Mutating a minibinder against a NUDIX hydrolase

Target, a NUDIX hydrolase from the Rhizobium/Agrobacterium group: MRFYQPPSAPTARKGAGCMIMARKTGRFLMCKRAVNTPYALCWASFGGKSEGSESAEQTARREAFEETGHRIDGPVEHLFHFELSTFSFDTFIATVEEEFEPRLNSESEDASWMTLEDIPENVHDGLRAILEDKITVNRLVRHVESTSGRWCDFDRIFRKA

Starting binder, 86 residues: MSIVEEVLTVLAKEGSEFLPVPGFEEFVDPDDPSDDDLAITGDVLIYMLDNGKITISQIKDFLKENGLDLSEEEVKEVVEILKENQ

Modelled complex:
Amino acid sequence: MRFYQPPSAPTARKGAGCMIMARKTGRFLMCKRAVNTPYALCWASFGGKSEGSESAEQTARREAFEETGHRIDGPVEHLFHFELSTFSFDTFIATVEEEFEPRLNSESEDASWMTLEDIPENVHDGLRAILEDKITVNRLVRHVESTSGRWCDFDRIFRKA
Amino acid sequence: MSIVEEVLTVLAKEGSEFLPVPGFEEFVDPDDPSDDDLAITGDVLIYMLDNGKITISQIKDFLKENGLDLSEEEVKEVVEILKENQ
């Protein structure tokens, strides 16, 4: 009987992404994943693997551009860090002035600007982890209210695990 | 293939929505998971258990839904082996 043995020294992998908010509306750009991807037809923010020596912030900006066609040039705020021995993933909030029309790549089949309260139940694992974390949802709500002035209903946003 | 590898393979292939952590799908190839992908999958499984996000019973039920019918005791043994290898 073959004993399971993990790799001796797996290389830690890094990924990052961002949630994109429009300041004028307090709404976030969400993408619906294409049928031939993991989490097909689930709603997600943006992200992927880090390349070369990229920082997490550089990864988040690059992935946002690749997935939306829109360059994020303004400040981003760190929102959430997830880390295990085998990988890490960082999520930022990127703020743009106004809602824009994204140019989707083959990983997404639809996009919509929506409030945090209106995010559908079927969401990608990264977004689900954010919405299930009370501290992170509090940070999101504070950011939306302070940046856009839009009031948020925390109880409709936070998803109890 | 050991029972541990069978469990990890099912989870790597089918478990992205069952193991909802940031980045899982970015690093684990469900079509042909590598040994590194199985290591990531095991790490995520233990994280989910240790943080009370899933239970042994839920793992058992998920595996059965995906063709791997284990008892709770067998699932516990797999989990103990995974913890020992971390």
């Amino acid at each position: 009987m073959r004993f399971y043995q993990p790799p001796s020294a797996p290389t830690a992998r890094k990924g990052a992404g961002c949630m994109i908010m429009a300041r004028k509306t307090g709404r976030f750009l969400m993408c619906k994943r294409a049928v031939n991807t993991p989490y097909a037809l689930c709603w997600a923010s943006f992200g992927g693997k880090s390349e070369g020596s990229e920082s997490a912030e550089q990864t988040a900006r690059r992935e946002a551009f690749e997935e939306t066609g829109h360059r994020i040039d303004g400040p981003v705020e760190h929102l959430f860090h997830f880390e295990l021995s085998t990988f890490s993933f960082d999520t930022f909030i990127a703020t743009v002035e106004e809602e824009f029309e994204p140019r989707l790549n083959s990983e997404s089949e639809d996009a919509s600007w929506m409030t945090l309260e209106d995010i559908p139940e079927n969401v990608h694992d990264g977004l689900r982890a954010i919405l299930e974390d009370k501290i992170t949802v509090n940070r999101l709500v504070r950011h939306v209210e302070s940046t856009s002035g839009r009031w948020c209903d925390f109880d409709r946003i936070f998803r109890k695990a | 293939m050991s029972i541990v590898e069978e469990v990890l393979t099912v989870l790597a292939k089918e478990g992205s929505e069952f193991l909802p952590v940031p980045g899982f799908e970015e690093f684990v190839d469900p079509d042909d998971p590598s040994d590194d992908d199985l290591a990531i999958t095991g790490d995520v499984l233990i994280y989910m258990l240790d943080n009370g996000k899933i239970t042994i019973s839920q793992i058992k039920d998920f595996l059965k839904e995906n063709g791997l019918d284990l008892s709770e005791e067998e699932v516990k043994e797999v989990v103990e082996i995974l913890k020992e290898n971390q």

The target site combines strand residues, including Arg13, Phe82, Phe87 and Phe89, with loops bearing Tyr39 and His124 and a helix running through Gly126. The binder meets it mainly with a long loop and its second helix. Every structure and binding verdict here is predicted, and none is measured. Each variant is made from the running best and compared with it.

1. What verdict would you give phenylalanine 27 to tyrosine? Very unfavourable: predicted binding falls sharply. In the binder's loop, Phe27 lies against target Arg13, Lys14, Lys49 and Phe87, and its backbone hydrogen-bonds to Arg13. The variant cannot be placed reliably on the target, so there are no new contacts to examine. The added hydroxyl may be hard to accommodate.

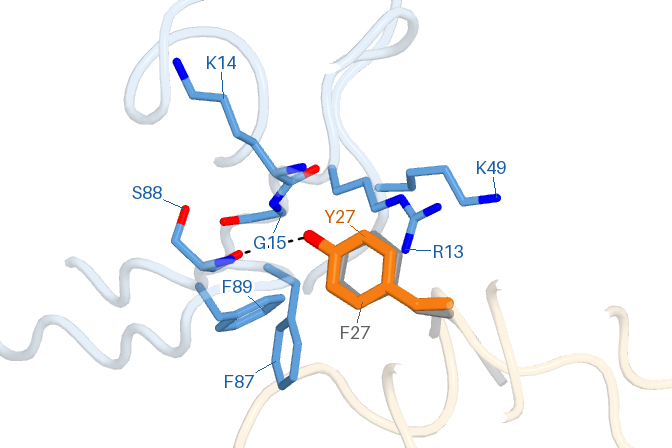
Phenylalanine 27 to tyrosine near target Arg13, Lys49 and Phe87, with the old side chain gray, the new one orange and target residues blue. These views use one predicted model apiece and draw its polar contacts as dashes; the description keeps to bonds found in a majority of the models.

2. Is valine 21 to tyrosine, together with isoleucine 81 to methionine, deleterious? Yes, severely so in the prediction. The binder's loop residue Val21 rests on target Phe82, while Ile81, in its fourth helix, has no lasting target contact. Again the modelled complex is too uncertain to interpret, and neither mutation can be blamed alone.

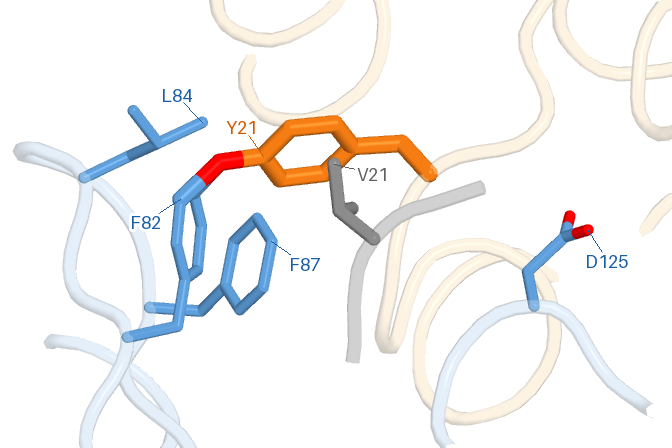
Valine 21 to tyrosine near target Phe82, Leu84 and Phe87.

3. Does glutamate 26 to glutamine make this a better binder? No, predicted binding is essentially no different. Both side chains sit against target Gly48 from the binder's loop. Glutamine keeps the shape while dropping the charge, which suggests that the charge contributes little.

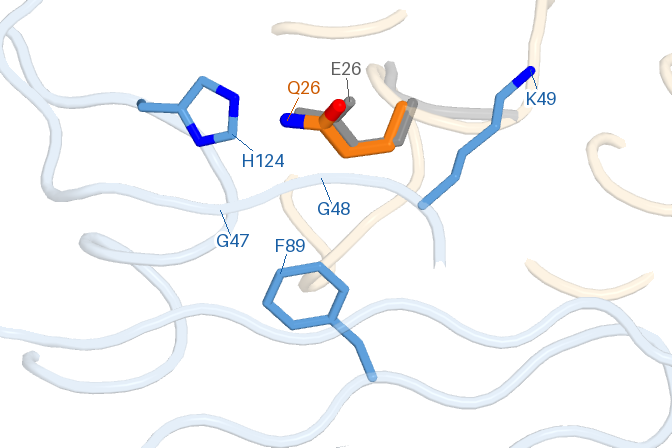
Glutamate 26 to glutamine near target Gly47, Gly48 and Lys49.

4. What is the net effect of glutamate 5 to serine? Next to none on computed binding. Glu5, in the binder's first helix, forms a salt bridge with target Arg2 and leans on Tyr4. The short serine keeps neither contact, so this attachment to the target's N-terminal end seems dispensable.

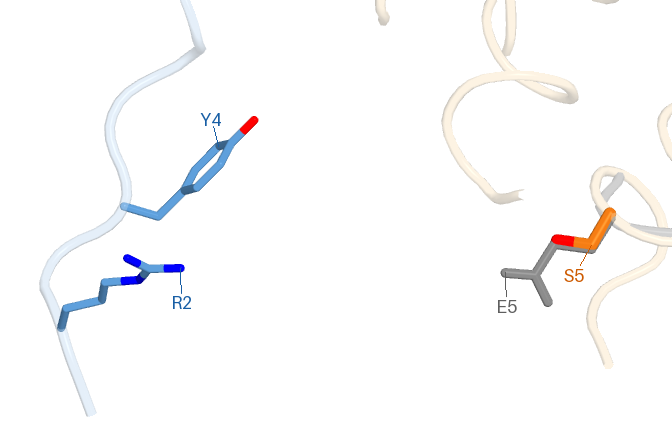
Glutamate 5 to serine near target Arg2 and Tyr4.

5. Does glycine 23 to tyrosine represent an improvement? Yes, predicted binding improves, and this becomes the running best. Gly23, in the binder's loop, only grazes target Phe87 and Phe89. Tyrosine reaches Phe89, His124 and Gly126, plausibly filling space that glycine leaves empty. Binder Phe27 also gains contact with target Gly15 and Phe89, and binder Glu17 gains a hydrogen bond to the backbone of target Tyr39.

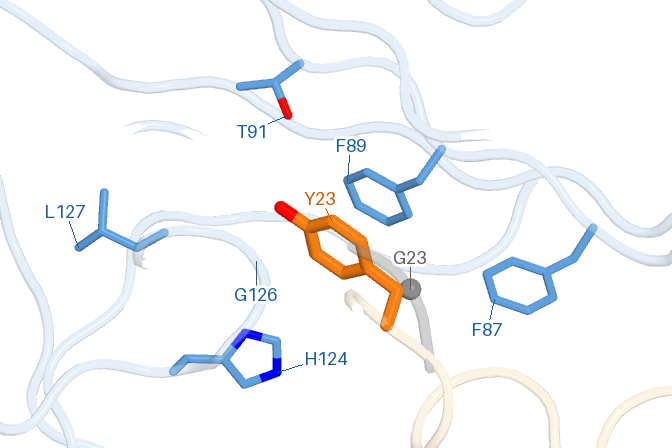
Glycine 23 to tyrosine near target Phe89, His124 and Gly126.

6. What verdict would you give phenylalanine 27 to tyrosine, now that binder Tyr23 is present? Unfavourable: predicted binding goes down. Tyr27 hydrogen-bonds to the backbone of target Gly15 and Ser88 but loses phenylalanine's snug contact with Gly15 and Phe89. Given the loss in both backgrounds, this pocket appears to prefer a plain nonpolar ring, even when a hydroxyl finds partners.

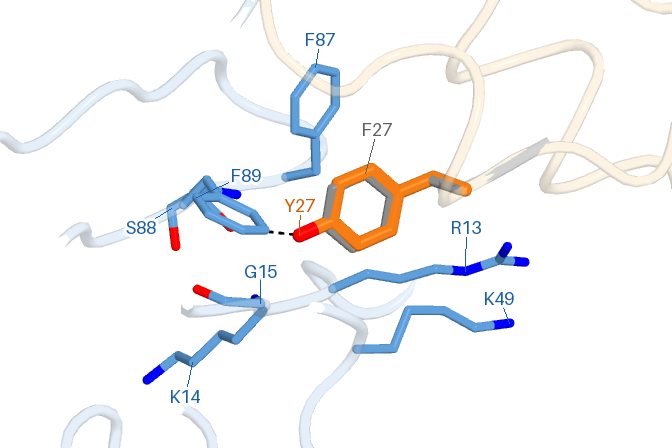
Phenylalanine 27 to tyrosine near target Gly15, Ser88 and Phe89.

7. Is glutamate 17 to tyrosine deleterious? Yes, the model has binding weaken. Glu17, in the binder's loop, lies along target Tyr39 and hydrogen-bonds to its backbone. The bulkier tyrosine only skims target Thr37, Pro38 and Tyr39, so the cost probably comes from a looser hold on that loop.

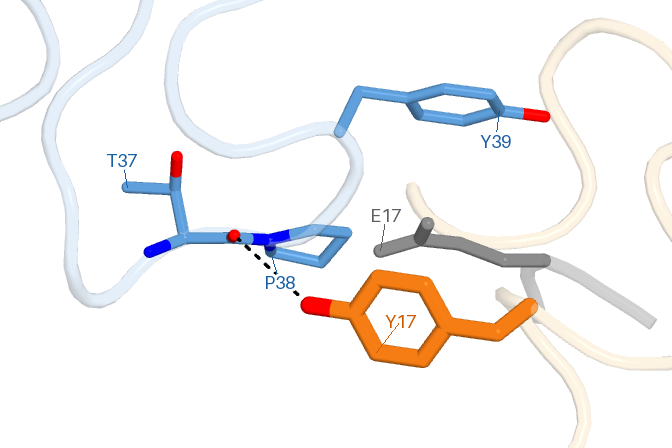
Glutamate 17 to tyrosine near target Thr37, Pro38 and Tyr39.

8. Does tyrosine 23 to glutamine make a better binder? No, it is predicted to make a much worse one. Binder Gln23 still meets target Phe89 but gives up His124 and Gly126. A flexible, polar amide seems a poor substitute for a broad ring in this partly aromatic pocket.

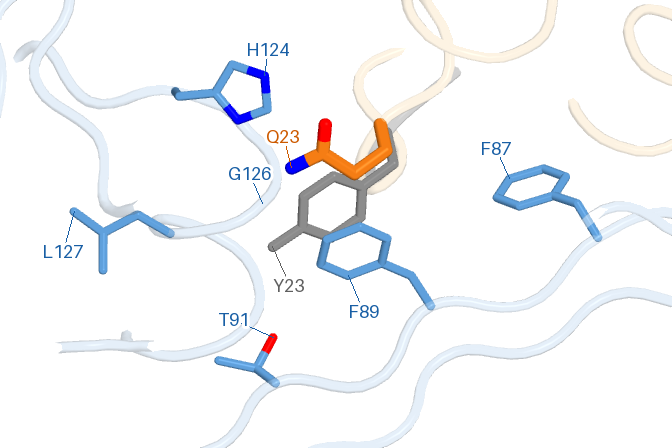
Tyrosine 23 to glutamine near target Phe89, His124 and Gly126.

9. What is the net effect of glutamate 17 to methionine? Predicted binding is about level, so the running best stands. Binder Met17 loses the hydrogen bond but, unlike tyrosine, stays against target Tyr39. A slender nonpolar chain can apparently make up for the bond by resting on the ring.

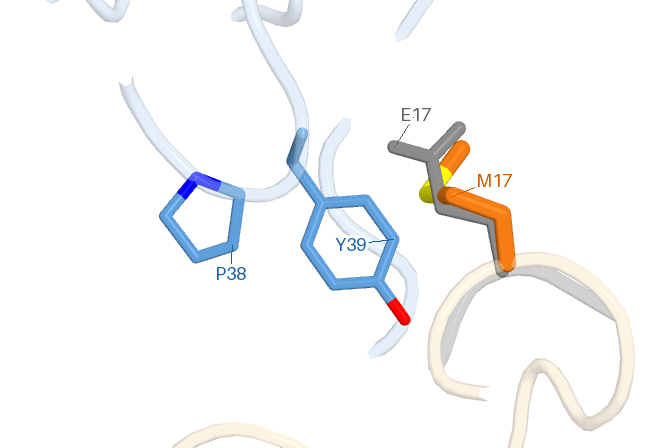
Glutamate 17 to methionine near target Pro38 and Tyr39.

10. Is tyrosine 23 to glycine, with glutamate 26 to tyrosine, an improvement? No, it is a predicted regression. Binder Glu26 only brushes target Gly48 and Lys49, whereas Tyr26 contacts Gly47, Gly48 and Phe89 and hydrogen-bonds to the Gly47 backbone. Binder Gly23, however, vacates the pocket by target His124 and Gly126. Variant 5 suggests that this reversal is costly; the effect of Tyr26 alone is unknown.

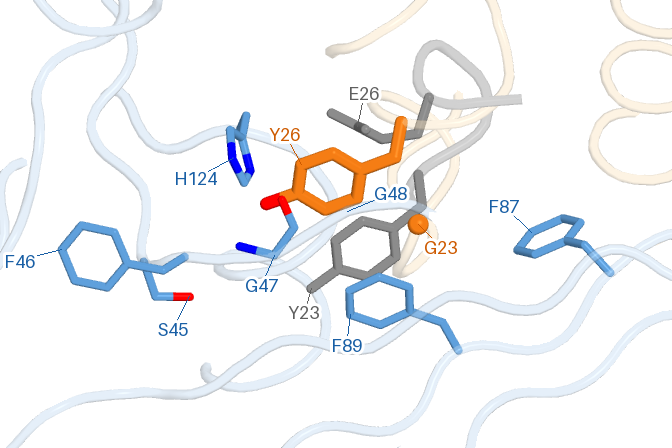
Glutamate 26 to tyrosine and tyrosine 23 to glycine near target Gly47, Gly48 and Phe89.

11. What verdict would you give leucine 8 to tryptophan plus proline 22 to tyrosine? Unfavourable: computed binding drops. In the binder's first helix, Trp8 largely loses leucine's contact with target Tyr4. In its loop, Tyr22 keeps proline's contacts with target Phe82 and Ala129, adds Phe80, Phe89 and Gly126, and hydrogen-bonds to Thr91. These gains do not explain the drop. Losing proline's rigidity might, but the mutations are not separated.

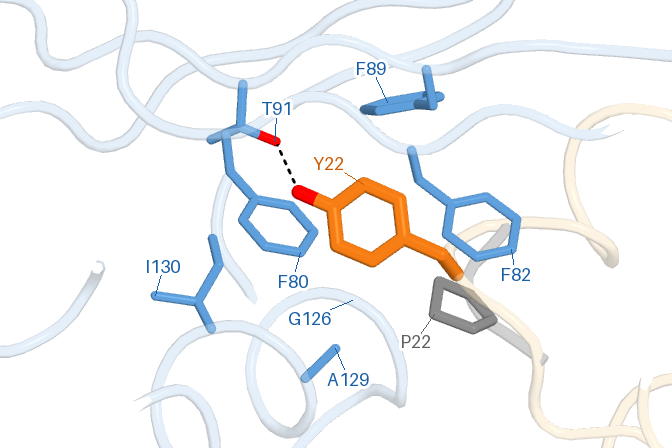
Proline 22 to tyrosine near target Phe80, Phe82, Thr91 and Ala129.

12. Is glutamate 17 to glutamine deleterious? Yes, and the predicted loss is large. Binder Gln17 loses the backbone hydrogen bond to target Tyr39 and hardly reaches that residue. Across the substitutions here, close contact with Tyr39 seems to matter more than charge, since neutral methionine is tolerated. The contacts do not explain why glutamine costs so much.

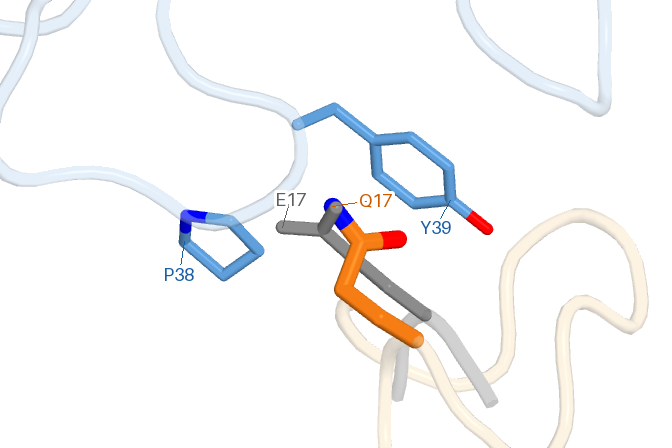
Glutamate 17 to glutamine near target Pro38 and Tyr39.

13. Does glutamate 25 to aspartate make a better binder? Yes, by prediction it does, and it becomes the running best. Both residues, in the binder's loop, contact target Pro38, Tyr39 and His124 and hydrogen-bond to His124. Asp25 adds a salt bridge with target Arg33, which Glu25 makes in the starting design but not once binder Tyr23 is present. The shorter chain probably positions the carboxylate better in this setting.

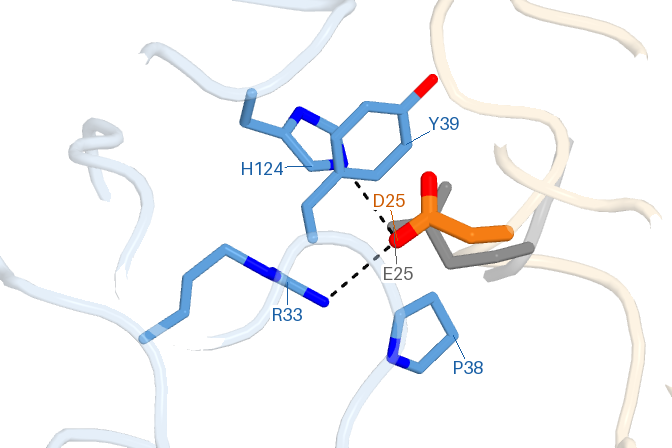
Glutamate 25 to aspartate near target Arg33, Tyr39 and His124.

14. What is the net effect of glutamate 5 to tyrosine with valine 21 to glycine? A net loss in predicted binding. Binder Tyr5 keeps the contact with target Tyr4 and adds a hydrogen bond to the Gln5 backbone, but binder Gly21 leaves target Phe82. Binder Glu17 also releases target Tyr39, and binder Tyr23 loses the hydrogen bond it makes to target Thr91 in the running best. Glycine may loosen the loop, though neither mutation is tested alone.

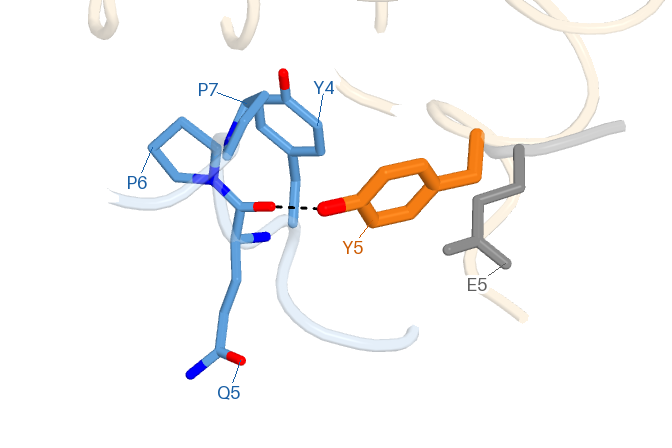
Glutamate 5 to tyrosine near target Tyr4 and Gln5.

15. Does glutamate 5 to arginine, with tyrosine 23 to proline, represent an improvement? No, the model shows a steep regression. Binder Arg5 keeps only a glancing contact with target Tyr4. Binder Pro23 touches target Phe87 and Phe89 but lacks tyrosine's reach to Phe82 and Gly126 and its hydrogen bond to Thr91. Earlier variants make the missing ring the likelier cause, without excluding a role for the arginine.

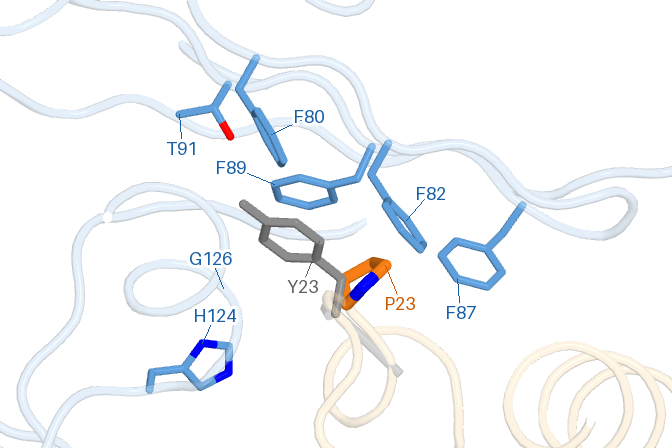
Tyrosine 23 to proline near target Phe82, Phe89, Thr91 and Gly126.

16. What verdict would you give phenylalanine 24 to methionine? Strongly unfavourable: predicted binding falls a long way. Either residue in the binder's loop makes only faint contact with target Phe87, so direct contacts offer no explanation. Binder Ser16 and Glu17 both lose their hydrogen bonds to target Tyr39, hinting that Phe24 helps hold the loop in shape.

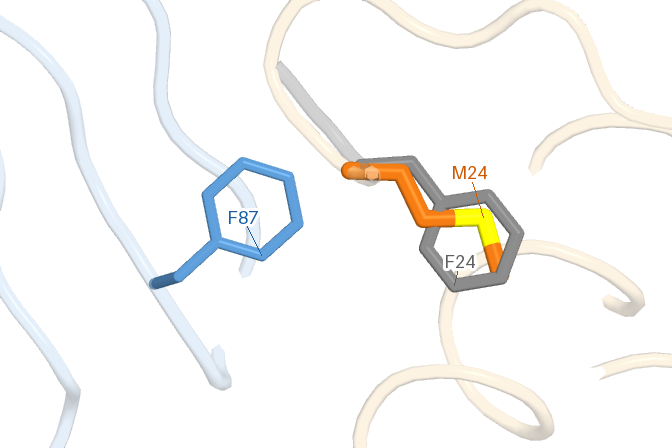
Phenylalanine 24 to methionine near target Phe87.

17. Is serine 2 to asparagine, with serine 16 to isoleucine, deleterious? No, the pair is predicted to be advantageous and becomes the running best. At the binder's N-terminus, Asn2 loses serine's slight contact with target Phe3 and Tyr4. In the long loop, Ile16 stays against target Pro38 but lacks Ser16's backbone hydrogen bond to Tyr39. Isoleucine may suit the nonpolar proline ring, but the contacts do not account for the gain, and neither mutation earns sole credit.

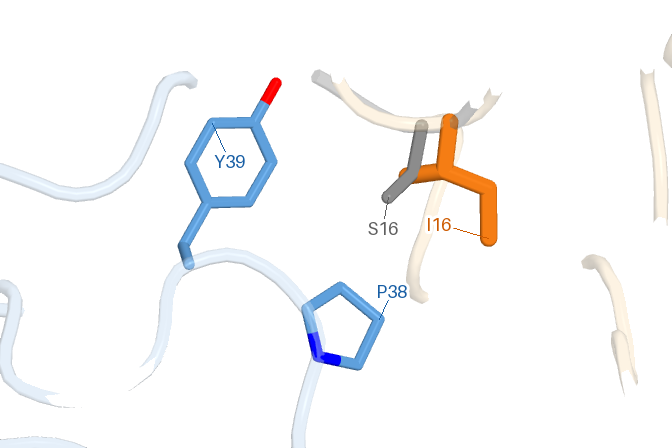
Serine 16 to isoleucine near target Pro38 and Tyr39.

18. Does aspartate 36 to glutamate make a better binder? No, computed binding is much the same, and the mutation is not kept. From the binder's second helix, either acid forms a salt bridge with target Arg13. Glutamate also lies along the arginine, but the shared charge pairing seems to be enough.

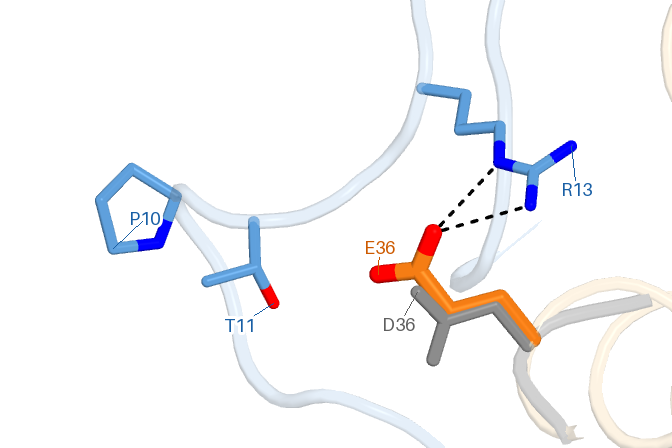
Aspartate 36 to glutamate near target Pro10, Thr11 and Arg13.

The best design overall is variant 17, which carries serine 2 to asparagine, serine 16 to isoleucine, glycine 23 to tyrosine and glutamate 25 to aspartate. It is predicted to bind far better than the starting design, and its interface is modelled with confidence.

Final binder: MNIVEEVLTVLAKEGIEFLPVPYFDEFVDPDDPSDDDLAITGDVLIYMLDNGKITISQIKDFLKENGLDLSEEEVKEVVEILKENQ

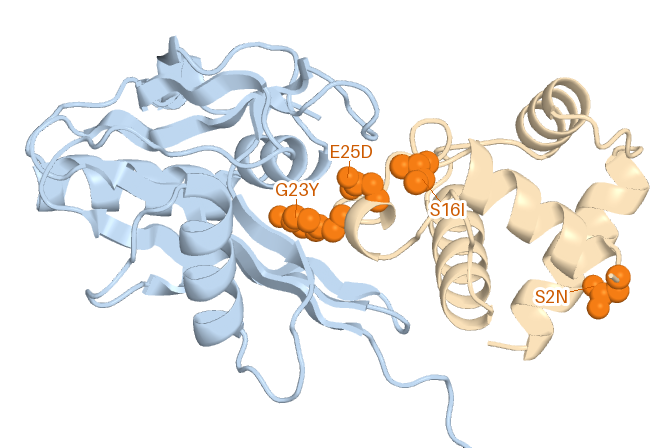
The final complex, with the target pale blue, the binder pale orange and the side chains that differ from the start as orange spheres.

Against this target, the predictions favour a binder loop with two aromatic anchors: tyrosine at 23, contacting target Phe82, Phe89 and Gly126 and hydrogen-bonding to Thr91, and phenylalanine at 27, between target Arg13, Lys49, Phe87 and Phe89. They also favour a short acid at binder position 25 for target Arg33 and His124, and glutamate or methionine at 17 against target Tyr39. Binder Ile16, beside target Pro38, is supported only in combination with Asn2.

In the binder's second helix, either acid at 36 serves for target Arg13. Binder Asp37 also pairs with that arginine, Asp43 hydrogen-bonds to target Ser85 and Thr86, and Ile40 and Tyr47 cover the target's nonpolar Phe82, Leu84 and Phe87 between them, though none of these positions is varied.

The predictions argue against tyrosine at binder position 27, glycine or glutamine at 23, tyrosine or glutamine at 17, and methionine at 24. Replacing binder Val21 or Pro22, or putting proline at 23, also looks risky, on the evidence of paired mutations only. Extra contacts do not reliably raise predicted binding, and the designs that fare best keep both aromatic anchors seated and the loop close to target Tyr39.